# Mutating a minibinder against a pyridoxamine 5'-phosphate oxidase domain protein

The target is a pyridoxamine 5'-phosphate oxidase N-terminal domain-containing protein from Bacillota. Its binding site combines hydrophobic loops, exposed backbone and several lysines.

Target sequence: MNKLDENVKKLLNESKAWIMSTMDTTPNAVPILFKKMDNEDNLILFDVFMKKSIENIKKNSQIAITIYNDETLEGYQLKGTATYSIDSKLLEEGNSITSKINLTTKGAVIVNVKETFILTPGPNNGHIL

Starting binder, a helical design of 79 residues: NNSEEDEAEIRLKAMALIATYYQGQQDDNEFSEETLEQMMSTARELLSQTKDEDVKEALRGLMKSIGQQLDAVRAAANQ

In silico complex, binder last:
């Protein structure tokens, strides 16, 4: 069951960007602003100008999403698998936001979260939720 | 039509455009001349709409960076 902890969902919603980490032979990490959760607790990251990240995902679907509040030091690393979608409903959802600044949503990275690691300092740091 | 809510929306659009441009560069995106021109036009539009001096400064910085890339892309096309 792909249910996220309520505190994780809260921080996902509060974060202005999610750090998306991908890898083929070398790691790549970029902040993504156009993002949401779906009703299944999958993470959706809308593709406007992605290139290296998409190339990586096509060769290696392993992905990590990092969220972190630098005021409270609360943070999580969400690891899972990514697929790339051009589903018309997802494109409409992305374009409802990106068209406001004359940018086009080309697709979306869909992350199925498998593990969530606690990054918050303290006795639980590094533990899996 | 620059109410407090309108100015907040313009600020969000400006920050999103700026962040997305630089994130695309960091993800090895190679912007076409057409894309750069569209982003420049959008930045110019937002600059004309805002009264917030911090937002204006950020947009001018973006426009300078886009302009430098346009110059480079155009120079490469002439070689």
């Amino acid at each position: 069951m792909n249910k996220l902890d309520e505190n994780v969902k809260k921080l996902l919603n509060e974060s202005k960007a999610w750090i998306m980490s991908t890898m083929d032979t070398t790691p790549n990490a970029v902040p993504i602003l156009f993002k949401k959760m779906d009703n299944e607790d999958n993470l959706i990251l809308f593709d406007v100008f992605m290139k290296k990240s998409i190339e990586n995902i096509k060769k290696n679907s392993q992905i990590a999403i990092t969220i972190y509040n630098d005021e409270t030091l609360e943070g999580y690393q969400l690891k899972g698998t990514a697929t790339y979608s051009i589903d018309s409903k997802l494109l409409e959802e992305g374009n409802s936001i990106t068209s406001k600044i004359n940018l086009t949503t080309k697709g979306a990275v869909i992350v199925n979260v498998k593990e969530t690691f606690i990054l918050t300092p303290g006795p639980n740091n590094g533990h899996i939720l | 039509n620059n109410s407090e809510e309108d100015e907040a929306e313009i600020r969000l659009k400006a920050m999103a455009l700026i962040a997305t441009y630089y994130q695309g560069q960091q993800d090895d995106n190679e912007f076409s001349e057409e894309t750069l021109e569209q982003m420049m036009s959008t930045a110019r539009e937002l600059l004309s709409q805002t009264k917030d001096e911090d937002v204006k400064e950020a947009l001018r910085g973006l426009m300078k960076s886009i302009g430098q890339q346009l110059d480079a892309v155009r120079a490469a096309a002439n070689q």

The binder's first helix lies across target Leu33, Phe34, Val48 and Phe49 and ends beside the polar stretch from Lys51 to Ser53. The following loop and second helix also meet target Phe49, and that helix reaches Ile101 and Asn102.

All structures and binding effects described here are computed, not measured. Each mutant is made from, and compared with, the best design so far, called the parent.

## Valine in place of Thr20

Would this mutant bind less well than the parent? No, it is predicted to bind better. In the first helix, valine keeps threonine's contacts with target Phe34, Val48 and Phe49, though not Leu103. Replacing a hydroxyl with a methyl probably suits this hydrophobic patch. Val20 is carried forward.

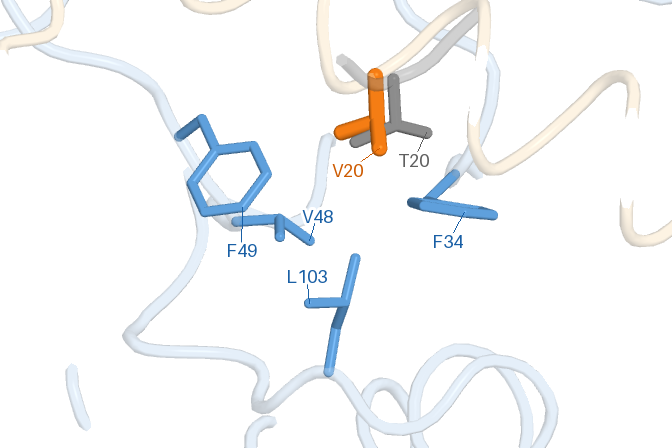
Valine (orange) replaces binder Thr20 (gray) beside target Phe34, Val48, Phe49 and Leu103 (blue). Each close-up shows one of several predicted models, with close polar atoms joined by dashes; a bond that most other predictions lack is treated as absent in the text.

## Valine in place of Phe31

If the budget covers only improvements, does this mutant qualify? It doesn't; predicted binding goes down. Both side chains reach target Phe49 from the binder's loop, but the smaller valine probably covers the ring less fully. Phe31 stays.

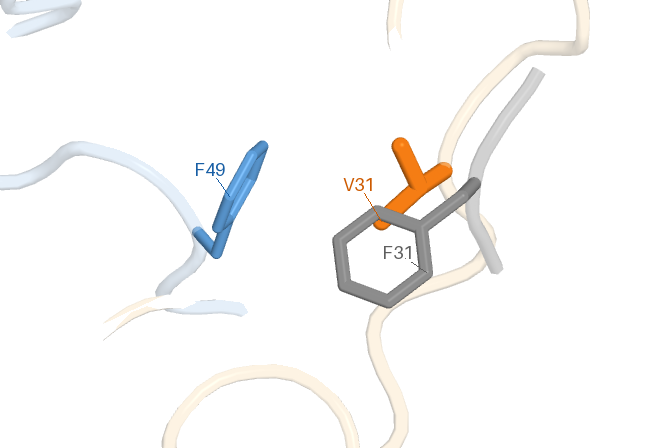
Valine replaces binder Phe31, with target Phe49.

## Serine in place of Gln38

Should we worry about binding with this mutation? No, it seems to leave modelled binding alone. Glutamine in the second helix rests against target Asn102, which serine hardly reaches, so that contact appears dispensable. The parent is unchanged.

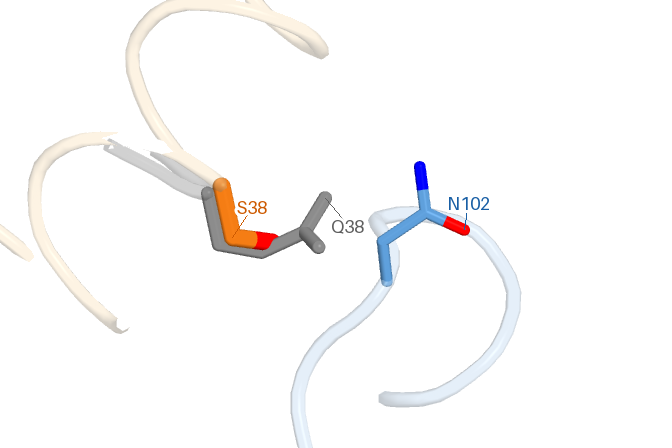
Serine replaces binder Gln38, with target Asn102.

## Aspartate in place of Asn29

Can we order this mutant without losing binding? No, binding is expected to drop. The loop asparagine lies against target Phe49 and hydrogen-bonds to its backbone, whereas aspartate only grazes target Lys51. Giving up Phe49 for so little probably explains the loss. The mutation is dropped.

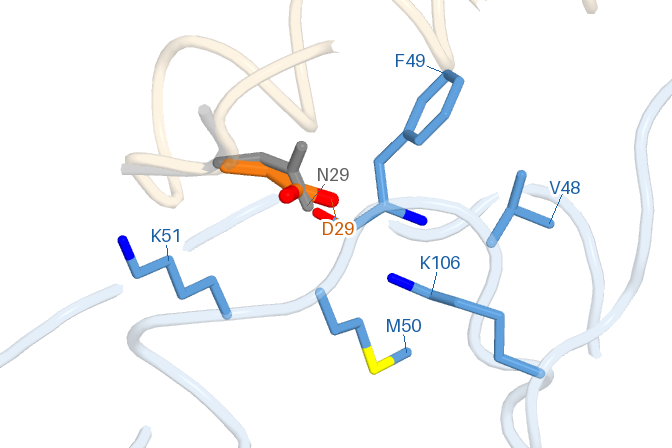
Aspartate replaces binder Asn29, with target Val48, Phe49, Met50, Lys51 and Lys106.

## Tyrosine in place of Leu17, glutamate in place of Gln26

Would this pair bind less well than the parent? Yes, far less well, by prediction. In the first helix, tyrosine presses on target Ile101 and Leu103, which leucine only brushes. Glutamate, like glutamine, skims target Asn28 and Val30.

Binder Gln38 and Thr42 lose their packing against target Asn102 and Ile101, so tyrosine may crowd the second helix away. The new charge could also contribute, and neither mutation is tested alone. Both are dropped.

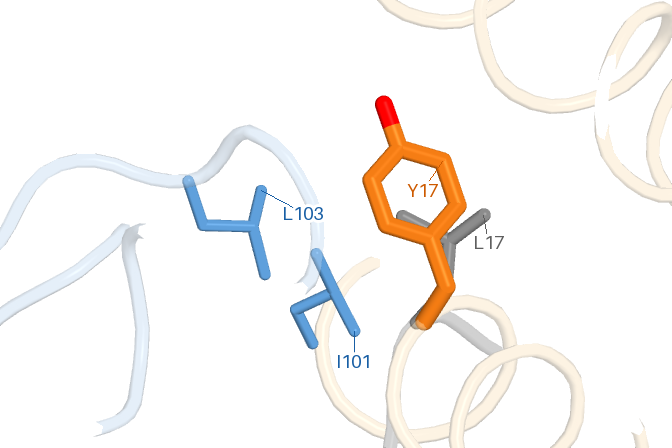
Tyrosine replaces binder Leu17, with target Ile101 and Leu103.

## Tyrosine in place of Asn29

Does this mutant qualify for a budget reserved for better binders? It does; predicted binding rises sharply. Tyrosine gives up the hydrogen bond to the backbone of target Phe49, but still lies against that residue and gains a hydrogen bond to target Lys106. An aromatic ring with a polar tip plausibly suits both neighbours. Tyr29 joins Val20 in the parent.

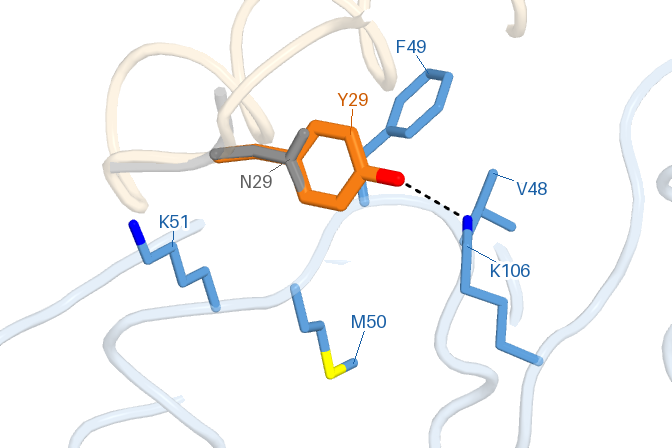
Tyrosine replaces binder Asn29, with target Val48, Phe49, Met50, Lys51 and Lys106.

## Histidine in place of Gly24

Is there reason to worry about this mutation? Yes, binding is predicted to worsen greatly. Glycine in the first helix just meets target Phe49, while histidine finds no lasting contact. Binder Gln23 loses target Val30 and Ile32, and binder Glu30 loses its salt bridge to target Lys51. There may be too little room for a bulky side chain. Gly24 stays.

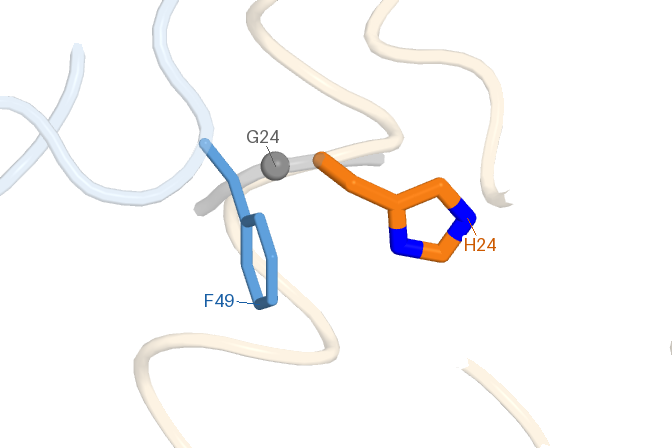
Histidine replaces binder Gly24, with target Phe49.

## Glutamine in place of Asp27

Can we order this one and count on keeping binding? No, computed binding falls. At the end of the first helix, aspartate hydrogen-bonds to target Asn28, Ser53 and the backbone from Lys51 to Ser53. Glutamine keeps much of this but loses the Asn28 bond and the packing against target Val30, Lys52 and Ser53. A short, charged carboxylate probably fits better, and new hydrogen bonds elsewhere do not compensate. Asp27 stays.

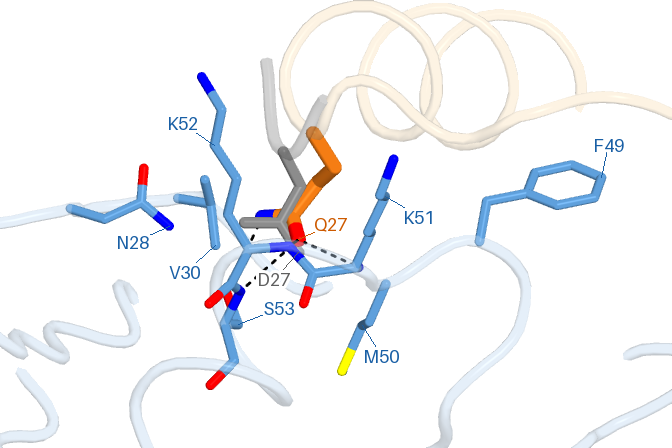
Glutamine replaces binder Asp27, with target Asn28, Val30 and Phe49 through Ser53.

## Phenylalanine in place of Met15, isoleucine in place of Phe31

Would this pair bind more weakly than the parent? No, it is predicted to bind about as well. Either residue at binder position 15 only skims target Leu33, and isoleucine keeps the loop's contact with target Phe49. The loop loses polar links to target Lys51 and Lys106, while packing increases elsewhere. Isoleucine may replace the ring better than valine does, though the paired mutation leaves this uncertain. Neither is kept.

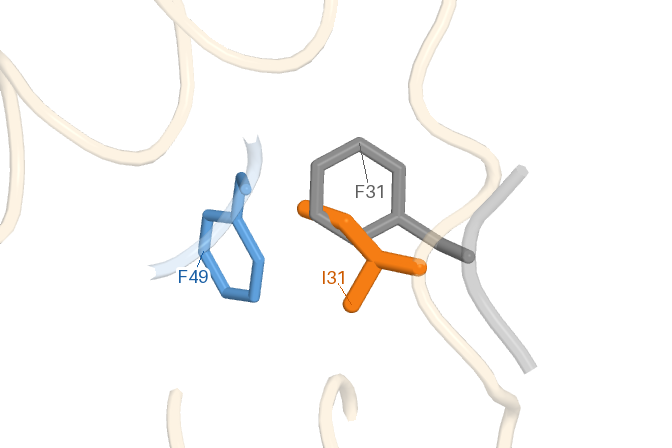
Isoleucine replaces binder Phe31, with target Phe49.

## Methionine in place of Gly24

With money only for improvements, does this mutant qualify? It doesn't; predicted binding falls steeply. Glycine sits at the edge of target Phe49, but with methionine the binder cannot be placed reliably, so there are no new contacts to interpret. Together with histidine's result, this suggests a shortage of space. Gly24 stays.

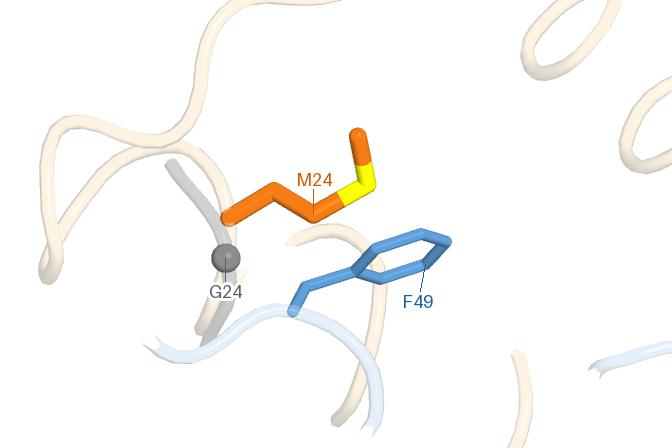
Methionine replaces binder Gly24, with target Phe49.

## Threonine in place of Asp27

Should this mutation concern us? Yes, binding is predicted to be far worse, and no dependable binding arrangement emerges. Branched, neutral threonine probably cannot reproduce aspartate's hydrogen bonds around target Lys51 to Ser53. Asp27 stays.

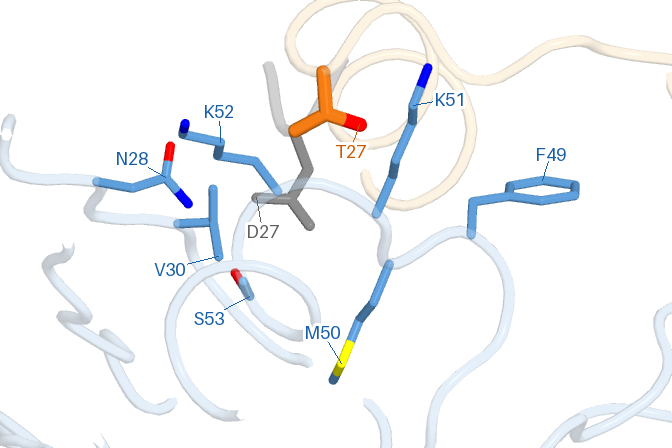
Threonine replaces binder Asp27, with target Asn28, Val30 and Phe49 through Ser53.

## Leucine in place of Ile10, phenylalanine in place of Val20

Can we order this pair without sacrificing binding? Yes, binding is expected to improve. Phenylalanine keeps valine's contacts with target Phe34, Val48 and Phe49 and also reaches Thr98. Position 10, earlier in the same helix, has no stable target contact before or after.

Binder Glu9 gains a salt bridge to target Lys100, and binder Gln23 trades some packing for a hydrogen bond to the backbone of target Phe46. Fuller hydrophobic coverage may help, but the credit belongs to the pair. Both enter the parent.

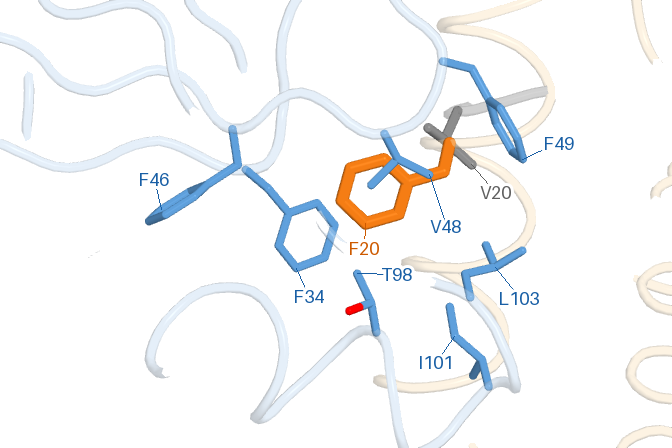
Phenylalanine replaces binder Val20, with target residues including Phe34, Val48, Phe49 and Thr98.

## Glutamate in place of Leu12, valine in place of Phe20

Would this mutant bind less well than the parent? No, modelled binding is about the same. Neither residue at binder position 12 engages the target. With valine back, the contact with target Thr98 and the salt bridge to target Lys100 disappear. The contacts do not explain the even result, which cautions against crediting Phe20 alone for the previous gain. The parent stands.

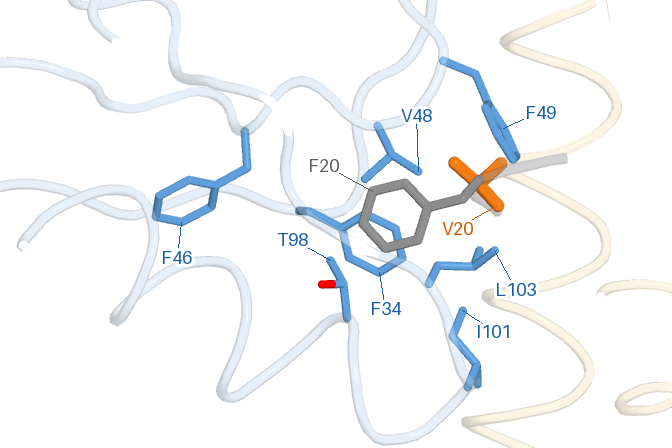
Valine replaces binder Phe20, with target residues including Phe34, Val48, Phe49 and Thr98.

## Alanine in place of Gln23

If we pay only for gains, does this mutant make the cut? It doesn't; computed binding drops greatly. From the first helix, glutamine hydrogen-bonds to the backbone of target Phe46, Val48, Phe49 and Met50. Alanine's methyl cannot do this, and the binder adopts a different pose, with alanine grazing target Lys16. Gln23 appears to be an anchor and stays.

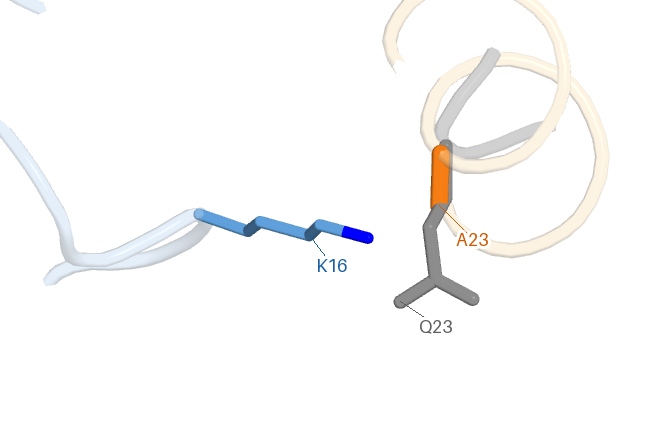
Alanine replaces binder Gln23, with target Lys16 and the old binder laid onto the new pose.

## Glutamate in place of Thr35

Need we worry about this mutation? No, predicted binding is essentially unchanged. Threonine in the second helix rests on target Phe49, while glutamate scarcely meets it, suggesting that this contact is secondary. Thr35 stays.

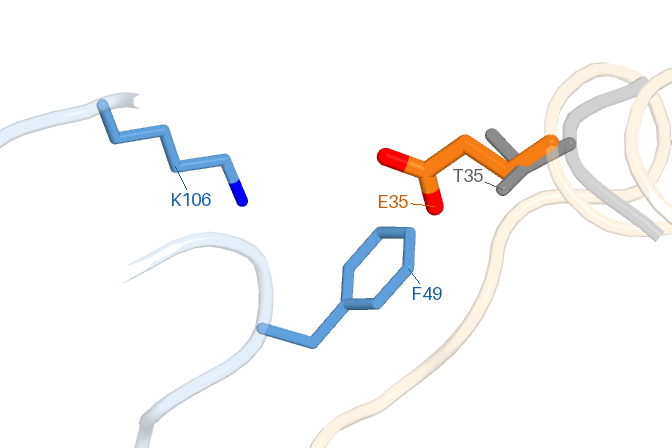
Glutamate replaces binder Thr35, with target Phe49 and Lys106.

## Glycine in place of Ala19

Can this mutant be ordered without giving up binding? Yes, binding is expected to hold steady. Removing the methyl from the first helix loosens contact with target Leu33 and Phe34, apparently at little cost. Ala19 stays.

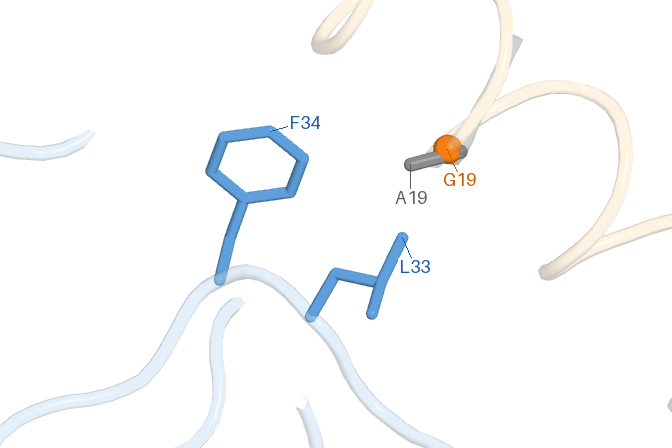
Glycine replaces binder Ala19, with target Leu33 and Phe34.

## Glutamate in place of Thr35, isoleucine in place of Met63

Would this pair bind worse than the parent? No, about as well, by prediction. Glutamate again weakens the contact with target Phe49, and neither residue at position 63, in the binder's third helix, engages the target. Neither mutation is kept.

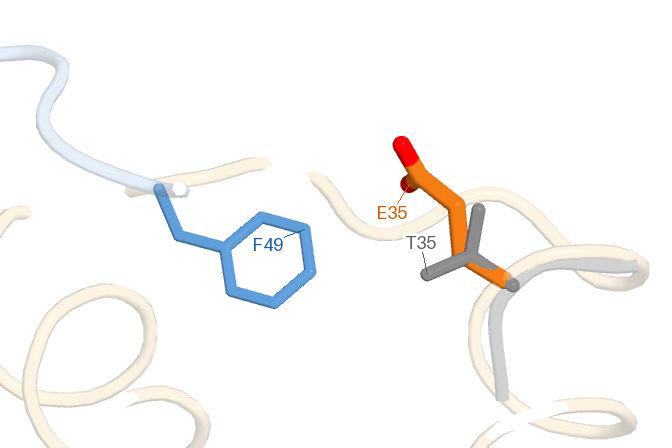
Glutamate replaces binder Thr35, with target Phe49.

## Leucine in place of Asn2

Does this mutant earn a share of a budget for improvements? It doesn't; predicted binding is flat. Near the binder's N terminus, neither side chain makes lasting contact with the target. Asn2 stays.

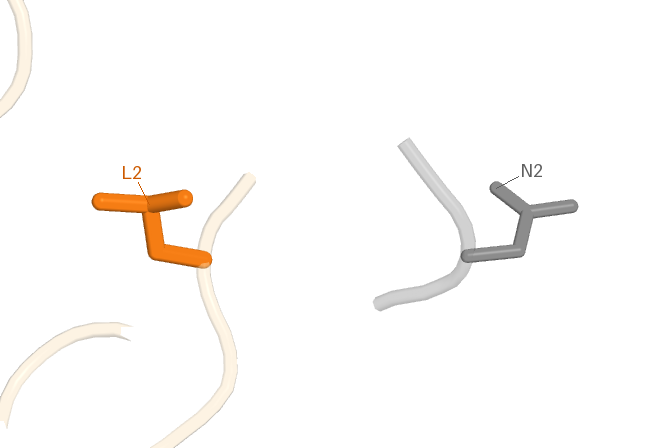
Leucine replaces binder Asn2, with the old binder laid onto the new pose and no target residue close enough to draw.

## Asparagine in place of Asp27, arginine in place of Asp28

Should we be concerned about this pair? Yes, binding is predicted to worsen greatly. The pose changes, and binder Asn27 hydrogen-bonds to target Lys16 instead of the stretch from Lys51 to Ser53. Arginine loses binder Asp28's faint contact with target Lys51 and Lys52. Removing negative charge and adding positive charge beside lysines is a plausible cause, though the mutations' effects cannot be separated. Both are dropped.

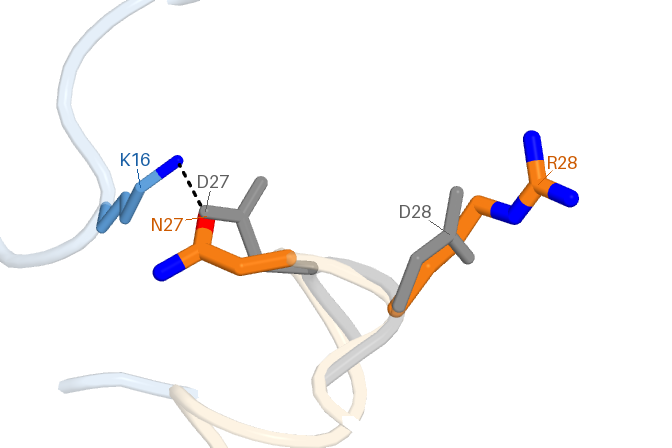
Asparagine and arginine replace binder Asp27 and Asp28, with target Lys16 and the old binder laid onto the new pose.

## The resulting design

The best design has leucine in place of Ile10, phenylalanine in place of Thr20 and tyrosine in place of Asn29. It is predicted to bind far better than the starting binder, and its interface is modelled with confidence.

Final sequence: NNSEEDEAELRLKAMALIAFYYQGQQDDYEFSEETLEQMMSTARELLSQTKDEDVKEALRGLMKSIGQQLDAVRAAANQ

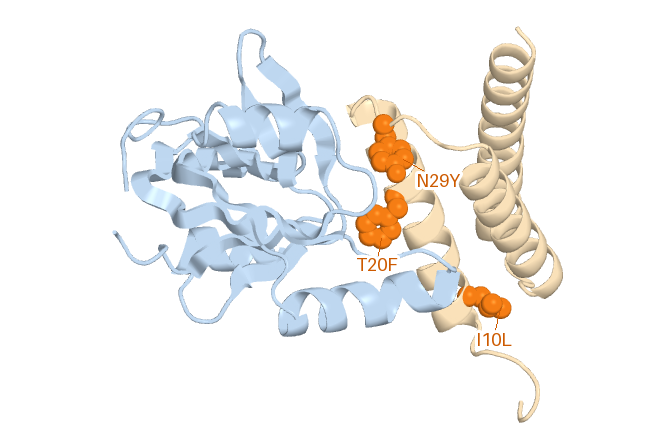
The final complex shows the target in pale blue, the binder in pale orange and the mutated side chains as orange spheres.

## What this target wants from a binder

The predictions favor hydrophobic coverage around target Phe49. That means valine or phenylalanine at binder position 20, a sizeable nonpolar side chain at 31, and tyrosine at 29, the mutation with the largest computed gain.

They also favor specific polar anchors: binder Gln23 for the target backbone at Phe46 and Val48 to Met50, and binder Asp27 for target Asn28 and Lys51 to Ser53. Between them, binder position 24 does best as glycine. Binder positions 19, 35 and 38 tolerate the substitutions tried.

The predictions argue against replacing either anchor, adding bulk at binder position 24, or placing aspartate at 29 or valine at 31. They also disfavor pairing binder Tyr17 with Glu26, or Asn27 with Arg28.